# Reading an acidic, greasy groove: a nanobody against a FabZ-family dehydratase

Asp50 is the residue to notice first. It sits on a helix of the target, a 3-hydroxyacyl-ACP dehydratase FabZ family protein from *Crossiella equi*, and carries a negative charge among largely hydrophobic neighbours. Val46 and Ile49 lie on the same helix, with Asp53 one turn further on. Beside them are Pro31 and Val32, a strand running from Leu67 to Val70, and the loop residue Met1. A binder here meets two demands at once: cover the greasy surface, and deal with the acid in its midst. Enzymes of this family remove water from intermediates in fatty acid synthesis.

The target's sequence is: MRGRVRLVSATEKDGGGGTAVATMRVAEDEPVFAGHYPNFPIFPGVCLIDAADQSARAVSAERNQVLRAVEKARFLGAVLPGDDLEITLDWTRQDNTWRYSAAVRSPRGEAAKIQLRYTEEPGQ

The binder is a nanobody, a single antibody domain that reaches its target mainly through three loops, CDR1, CDR2 and CDR3. Its starting sequence is: EVQLVESGGGLVQAGGSLRLSCAASGSISGVKYTGWYRQAPGKQRVVVASIMGNGVTIYSNSVKGRFTISRDNAKNTVYLQMNSLKPEDTAVYYCWLLDASYRQYWGQGTQVTVSS

Here is the predicted structure of the unmutated complex.
């Protein structure tokens, strides 16, 4: 995926939670559009999950987190070539578990709501 | 280029089960996502279930709890176990794969028909 998530802002809260905003450009020449049905290129919903995972990893670079589950994935609107996406993260921590809620927005509004669960692995 | 061939579709009564298989012509151990989409007559093709390279599974809400995706990297095969089938599950089911370079590959599809 040529488009990479860029972290715009992040704010940590007491108790290990936080909020963040990230962005991603969906390039018109993304390889995922090749071999798609040529009349209606649509960015796959699983790539929105990948964008949310990239965003969660960007705010957790100091932790050795392992993705354990995609707890929620609702796809609410299409994402098209050339879209600029805004990804808003809100996460909480409970013991060794981190849960991220990601809201993905396109120029047309909400595109997805995704919830990810990670656990922290011991240091290698 | 990866070729995907589905099998296991057919006619089944509501409440029944089917197991779909998708054989890939190349290794699937390095792919980012693989899984299943379906397309009902007159509707858009939509995701049913996917499995990530690290084994994490993703299900649409309409099939969660009824369908189970799995894969066998040694056989380059992806499976979809479909239980408690409903007439609403009637569709052409397509095997799908997203490789490490984010290229998509699709099978030709297998028809699943659930009668009431």
């Amino acid at each position: 995926m040529r488009g990479r998530v860029r972290l715009v802002s992040a704010t940590e809260k007491d108790g290990g939670g936080g909020t963040a905003v990230a962005t991603m450009r969906v390039a018109e020449d993304e390889p995922v559009f090749a071999g798609h049905y040529p009349n209606f290129p649509i960015f796959p919903g699983v790539c929105l999950i990948d964008a949310a995972d990239q965003s969660a990893r960007a705010v957790s670079a100091e932790r050795n987190q392992v993705l354990r589950a995609v707890e929620k994935a609702r796809f609410l609107g299409a994402v098209l070539p050339g879209d600029d996406l805004e990804i808003t993260l809100d996460w909480t921590r409970q013991d060794n578990t981190w849960r991220y809620s990601a809201a993905v927005r396109s120029p047309r509004g909400e595109a997805a709501k995704i919830q990810l669960r990670y656990t922290e692995e011991p240091g290698q | 280029e990866v070729q995907l061939v589905e099998s296991g579709g057919g006619l089944v009564q509501a409440g029944g089960s089917l197991r779909l298989s998708c054989a890939a012509s190349g290794s699937i151990s390095g792919v980012k996502y693989t899984g299943w989409y379906r397309q009902a007559p007159g509707k858009q093709r939509v995701v049913v279930a996917s499995i990530m390279g690290n084994g994490v599974t993703i299900y649409s809400n309409s099939v969660k709890g009824r369908f189970t995706i799995s894969r066998d990297n040694a056989k380059n095969t992806v499976y979809l176990q479909m239980n408690s089938l409903k007439p609403e599950d009637t569709a052409v089911y397509y095997c799908w794969l997203l490789d490490a370079s984010y290229r998509q590959y699709w099978g030709q599809g297998t028809q699943v028909t659930v009668s009431s």

Residues are numbered sequentially along each chain, not by an antibody scheme. Every structure and every binding outcome below was computed by a structure prediction model that scores interfaces; nothing was measured. Each round changes the incumbent, the best design so far. The starting design is the first incumbent, and the model offers no trustworthy placement of it on the target, so its contacts cannot be described.

## The CDR3 loop

Round 1 makes the substitutions D99N/Y102F, both in CDR3. The first removes a negative charge; the second removes a hydroxyl but keeps the aromatic ring. What Asp99 and Tyr102 touch is unknown. The variant is predicted to bind worse, and the incumbent stays. There is still no reliable placement, so the contacts offer no explanation.

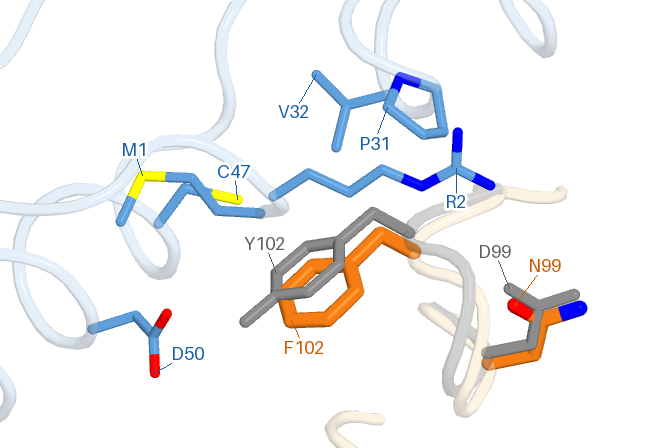
Close-up of D99N/Y102F near the target's Met1, Val32 and Asp50, with the old side chains in gray, the new ones in orange and the target's residues in blue. These views use one predicted model apiece and draw its polar contacts as dashes; the description keeps to bonds found in a majority of the models.

Round 2 tries Y102F alone, again with no known contacts for the old tyrosine. Predicted binding is reduced, and the incumbent is kept. The phenylalanine has no dependable pose either, so the cause remains open.

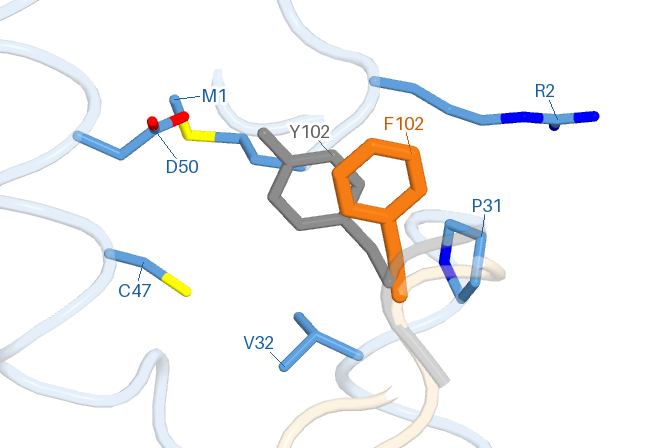
Close-up of Y102F near the target's Met1, Val32, Cys47 and Asp50.

Round 3 pairs Y102F with Q104S, which shortens a polar side chain two residues along. Neither old residue has a known partner. The modelled interface deteriorates, and the incumbent stands. Once more no credible contacts appear, so the two effects cannot be separated.

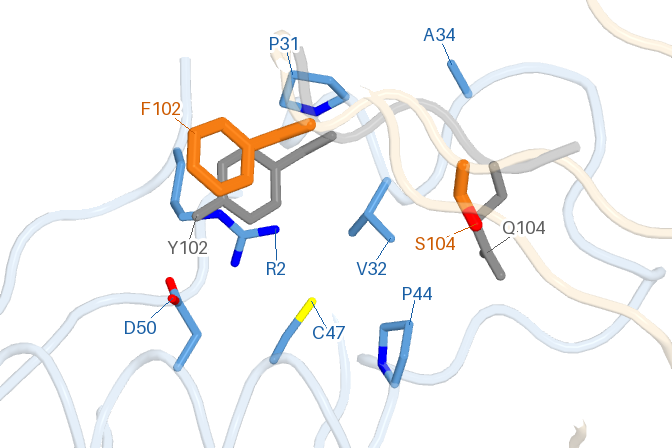
Close-up of Y102F/Q104S near the target's Val32, Pro44, Cys47 and Asp50.

## CDR1 and CDR3 together

Round 4 turns to CDR1 with Y33R, combined with Q104Y in CDR3. One aromatic ring is exchanged for a positive charge, and another ring is introduced elsewhere; the old contacts are unknown. This variant is predicted to bind worse and is dropped. A positive charge might seem suited to a site containing Asp50, but the model settles on no reliable pose in which to test that idea.

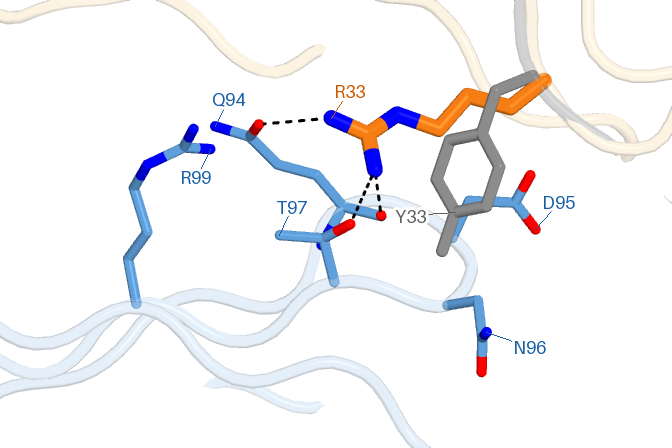
Close-up of Y33R, with the old binder laid onto the new pose, near the target's Asp95, Asn96 and Arg99.

Round 5 combines Y33W with Y102F. Tryptophan is larger than tyrosine and can still form a hydrogen bond through its ring. The modelled interface improves greatly, and the double variant becomes the incumbent. Now there are contacts to read: Trp33 lies against the target's Val46, Ile49 and Asp50 and hydrogen-bonds to Asp50, while Phe102 covers Met1 and its backbone hydrogen-bonds to the backbone of Val32. A broad ring with one polar group plausibly suits this mixed surface. Since Y102F alone did not help, the gain depends on Y33W or on the pair; Y33W was not tried alone.

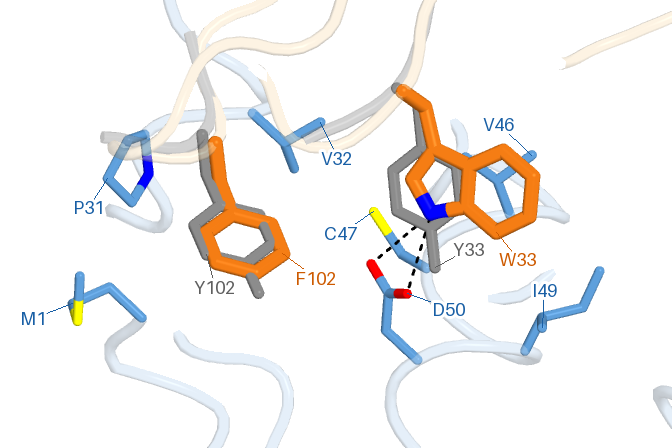
Close-up of Y33W/Y102F near the target's Met1, Val32, Val46, Ile49 and Asp50.

## CDR2 and the far side of CDR3

Round 6 applies G53K in CDR2 and Q104R in CDR3. Gly53 has no lasting contact with the target; Gln104 rests on Val32 and hydrogen-bonds to its backbone. The new design is predicted to bind better and becomes the incumbent. Lys53 also finds no lasting partner, and Arg104 keeps the packing on Val32 but not the hydrogen bond. Elsewhere, the binder's Lys32 gains a salt bridge with the target's Asp50 and Phe102 reaches Asp50, while Trp33 loses its packing there and Val56 its contact with Leu67. Added positive charge may favour this acidic site, but the two substitutions cannot be told apart.

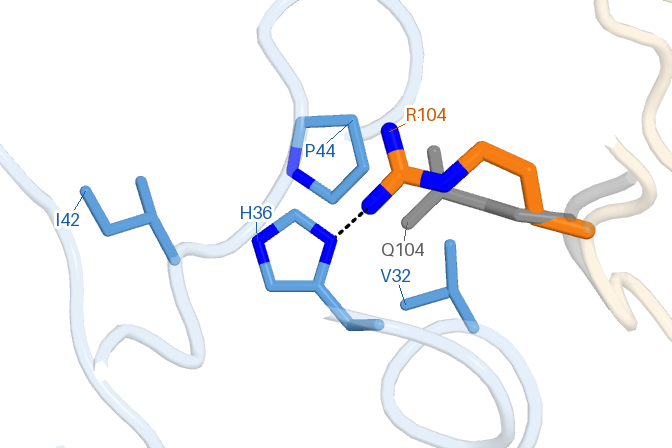
Close-up of Q104R near the target's Val32, His36, Ile42 and Pro44.

Round 7 is R103M, replacing a charged side chain with a flexible hydrophobic one. Arg103 only grazes the target's Pro31 and Ala34. Predicted binding is unchanged, so the incumbent stays. Met103 does settle against Pro31 and Gly35, and Val56 regains Leu67, yet the added contact brings no predicted benefit. The contacts do not say why.

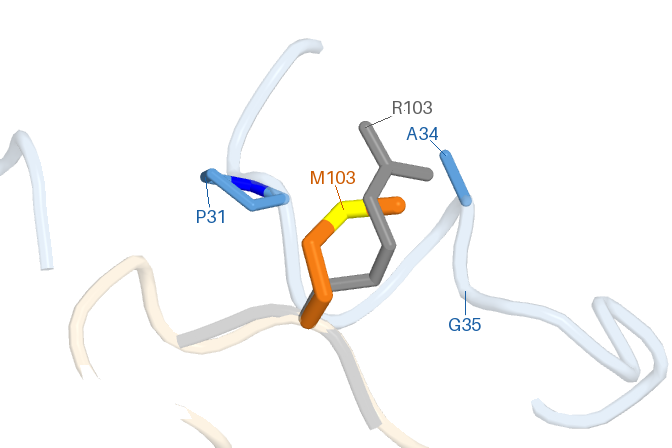
Close-up of R103M near the target's Pro31, Ala34 and Gly35.

Round 8 joins I58E in CDR2 to R104S in CDR3. Ile58 packs against the target's Ile49 and Val70, and Arg104 against Val32. The variant is predicted to bind far worse and is rejected; the model no longer places either new residue with confidence. A charged glutamate is a poor replacement for isoleucine on a hydrophobic patch, which may contribute, but this round cannot divide the blame.

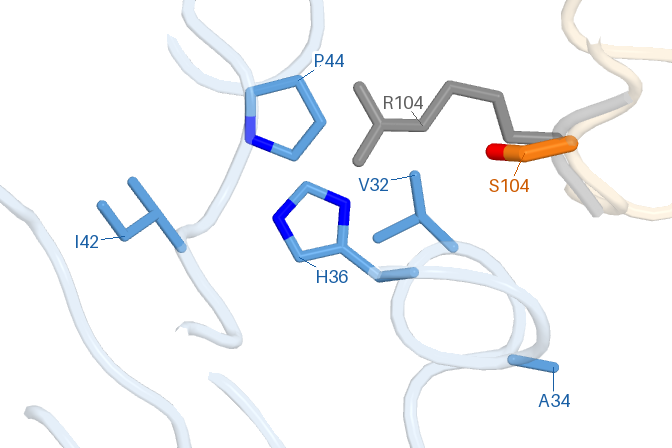
Close-up of R104S, with the variant laid onto the earlier design's pose, near the target's Val32, His36 and Pro44.

## Residues 101 and 33

Round 9 makes S101R in CDR3, trading a small polar residue for a long, charged one. Ser101 has only a marginal contact with the target's Pro31. Predicted binding holds level, and the incumbent remains. Arg101 still only brushes Pro31. Around it, Trp33 gains packing on Asp50 and Arg103 on Pro31, while Phe102 gives up Cys47 and Asp50; these gains and losses may roughly cancel.

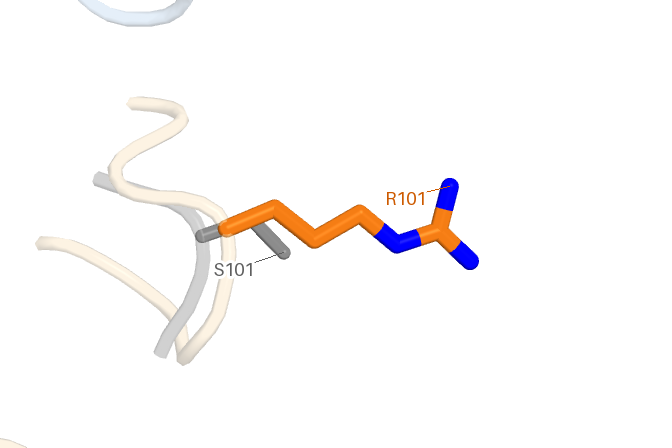
Close-up of S101R, where no target residue is close enough to be drawn.

Round 10 is W33F in CDR1: a smaller ring, with no group to hydrogen-bond. Trp33 packs on the target's Val46 and Ile49 and hydrogen-bonds to Asp50. The modelled interface improves, and W33F is carried forward as the new incumbent. Phe33 rests on Val46 and Asp50, and Lys32 adds a salt bridge with Asp53. The smaller ring may leave the neighbouring lysine better able to serve the acids, which could outweigh the lost hydrogen bond.

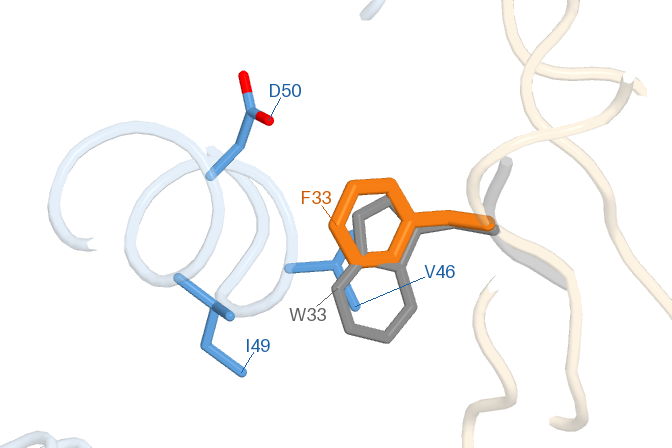
Close-up of W33F near the target's Val46, Ile49 and Asp50.

## Testing the loops around Phe33

Round 11 returns to position 103 with R103I. Arg103 makes only slight contact with the target's Pro31. The variant is predicted to bind worse, and the incumbent stays. Ile103 touches Pro31 just as lightly, so the listed contacts do not account for the drop.

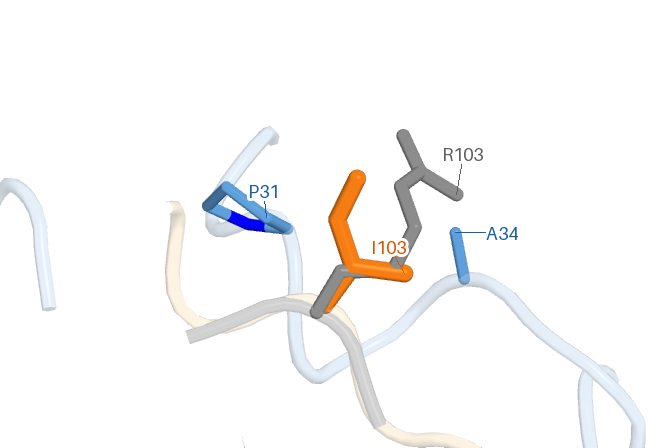
Close-up of R103I near the target's Pro31 and Ala34.

Round 12 combines F33N in CDR1 with N54Y in CDR2. Phe33 packs on the target's Val46 and Asp50, and the Asn54 side chain hydrogen-bonds to the backbone of Leu67. Predicted binding is severely reduced, and the incumbent is retained. Neither new residue has a dependable placement. Losing an aromatic ring at 33 and a small polar group at 54 could both hurt, but their shares are unknown.

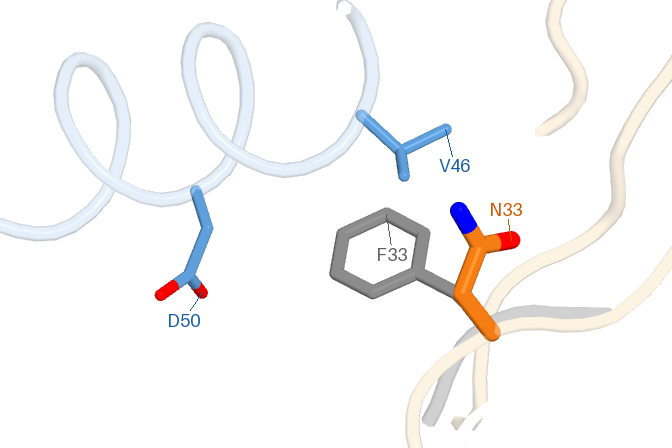
Close-up of F33N, with the variant laid onto the earlier design's pose, near the target's Val46 and Asp50.

Round 13 makes R104S alone. Arg104 packs on the target's Val32. The modelled interface deteriorates sharply, and the incumbent stands. Ser104 still reaches Val32, and Val47 and Trp106 pick up Phe75 and His36. However, the Lys32 salt bridge with Asp53, the Asn54 hydrogen bond to Leu67 and the Phe102 packing on Asp50 all disappear. Serine's small, uncharged side chain probably supports this arrangement less well than arginine does.

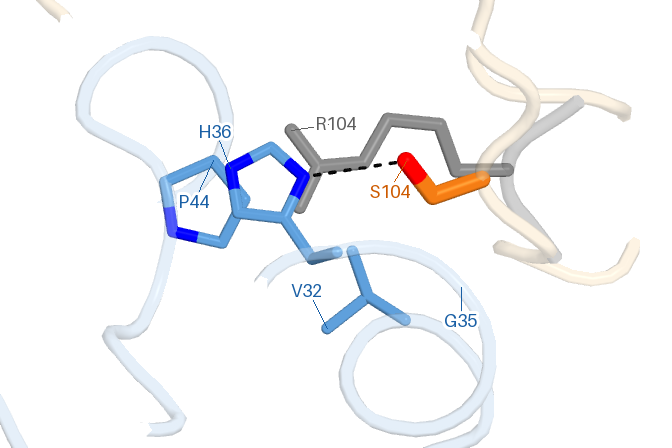
Close-up of R104S near the target's Val32, Gly35, His36 and Pro44.

Round 14 is L98I in CDR3, a change of shape between two hydrophobic residues of equal size. Leu98 skims the target's Val32, Val46 and Cys47. This variant is predicted to bind worse and is not kept. Ile98 packs more firmly on Val32, but the Lys32–Asp53 salt bridge, the Asn54 hydrogen bond to Leu67 and the Val56 contact with Val70 are lost. The altered shape may disturb the wider fit.

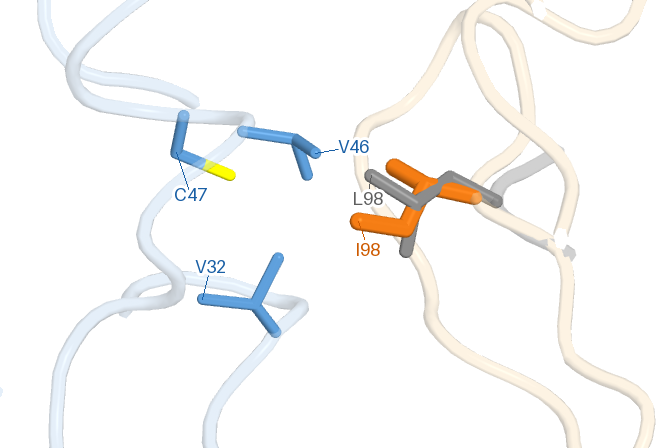
Close-up of L98I near the target's Val32, Val46 and Cys47.

Round 15 pairs F33I with S101Y. Phe33 covers the target's Val46 and Asp50; Ser101 scarcely meets Pro31. The variant is predicted to bind much worse, so the incumbent holds. No reliable pose remains for either residue. Isoleucine is hydrophobic but lacks an aromatic ring, which may matter at 33, though S101Y could also contribute.

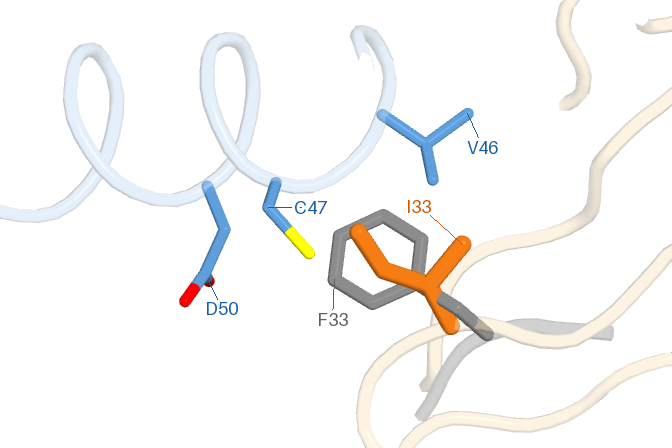
Close-up of F33I near the target's Val46, Cys47 and Asp50.

Round 16 brings S50N in CDR2 and W96F in CDR3. Ser50 lightly touches the target's Val46, and Trp96 packs on it. Predicted binding falls steeply, and the incumbent stays. Both new residues keep their contacts with Val46, and Phe33 gains Ile49, but Lys32 loses Asp53, Val56 loses Val70 and Ile58 loses Ile49. Phenylalanine's smaller ring may fill the space less fully, although S50N is an equally open suspect.

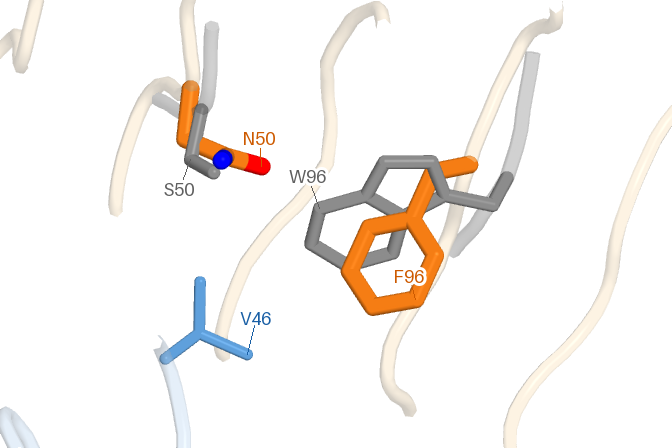
Close-up of S50N/W96F near the target's Val46.

Round 17 makes R103E/R104Y, removing two positive charges and adding a negative one. Arg103 barely reaches the target's Pro31, while Arg104 packs on Val32. The pair is predicted to bind worse, and the incumbent is unchanged. Glu103 and Tyr104 retain those contacts and Leu98 gains Val32, but the Lys32–Asp53 salt bridge, the Asn54 hydrogen bond to Leu67 and the Val56 packing on Val70 go. A more negative loop is plausibly less welcome beside an acidic site.

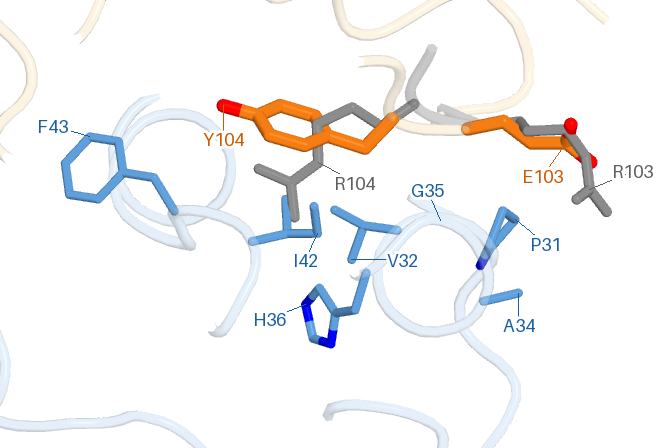
Close-up of R103E/R104Y near the target's Pro31, Val32, His36 and Phe43.

## The finished interface

The best design is the one from round 10, which differs from the start by Y33F, G53K, Y102F and Q104R. It is predicted to bind far better than the starting design, though the model is only moderately confident in the interface. Its sequence is: EVQLVESGGGLVQAGGSLRLSCAASGSISGVKFTGWYRQAPGKQRVVVASIMKNGVTIYSNSVKGRFTISRDNAKNTVYLQMNSLKPEDTAVYYCWLLDASFRRYWGQGTQVTVSS

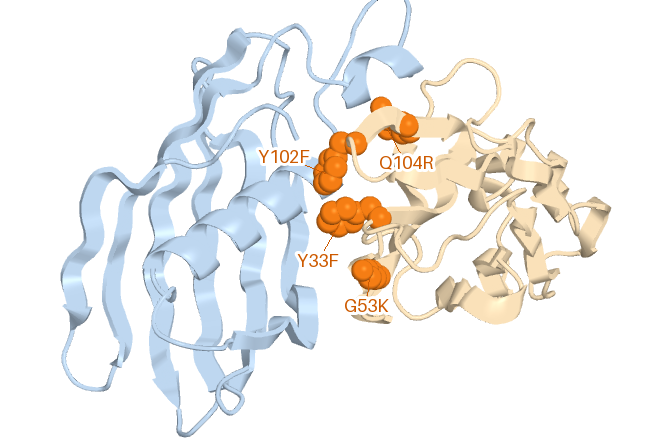
The whole final complex, with the target in pale blue, the binder in pale orange and the side chains that differ from the start as orange spheres.

## What this target wants from a binder

The predictions favor an aromatic residue at binder position 33, over the target's Val46 and Asp50. Phenylalanine is preferred to tryptophan there, while arginine, asparagine and isoleucine all appeared in poorer designs, each alongside another substitution. Next to it, Lys32 suits the acids Asp50 and Asp53, though it was never varied.

Position 104 favors a long, positively charged side chain against Val32. Serine is clearly disfavored in its own test; tyrosine looks poor too, but came with R103E. Phe102 covers Met1, Cys47 and Asp50, yet its value depends on context, since Y102F did not help the starting design.

Along the strand from Leu67 to Val70, the model places hydrophobic Met52, Val56 and Ile58, plus Asn54, whose side chain hydrogen-bonds to the backbone of Leu67. Avoiding a charge at 58 and a bulky ring at 54 is sensible but unproven, because both were tested in pairs. Trp96 and Leu98 are best left alone, with less certainty for Trp96.

Positions 101 and 103 touch little and tolerate some changes, such as S101R and R103M, but not every one: R103I is predicted to be worse. The wider lesson is that a local contact can survive while binding is still predicted to fall, so the whole network deserves checking after each substitution.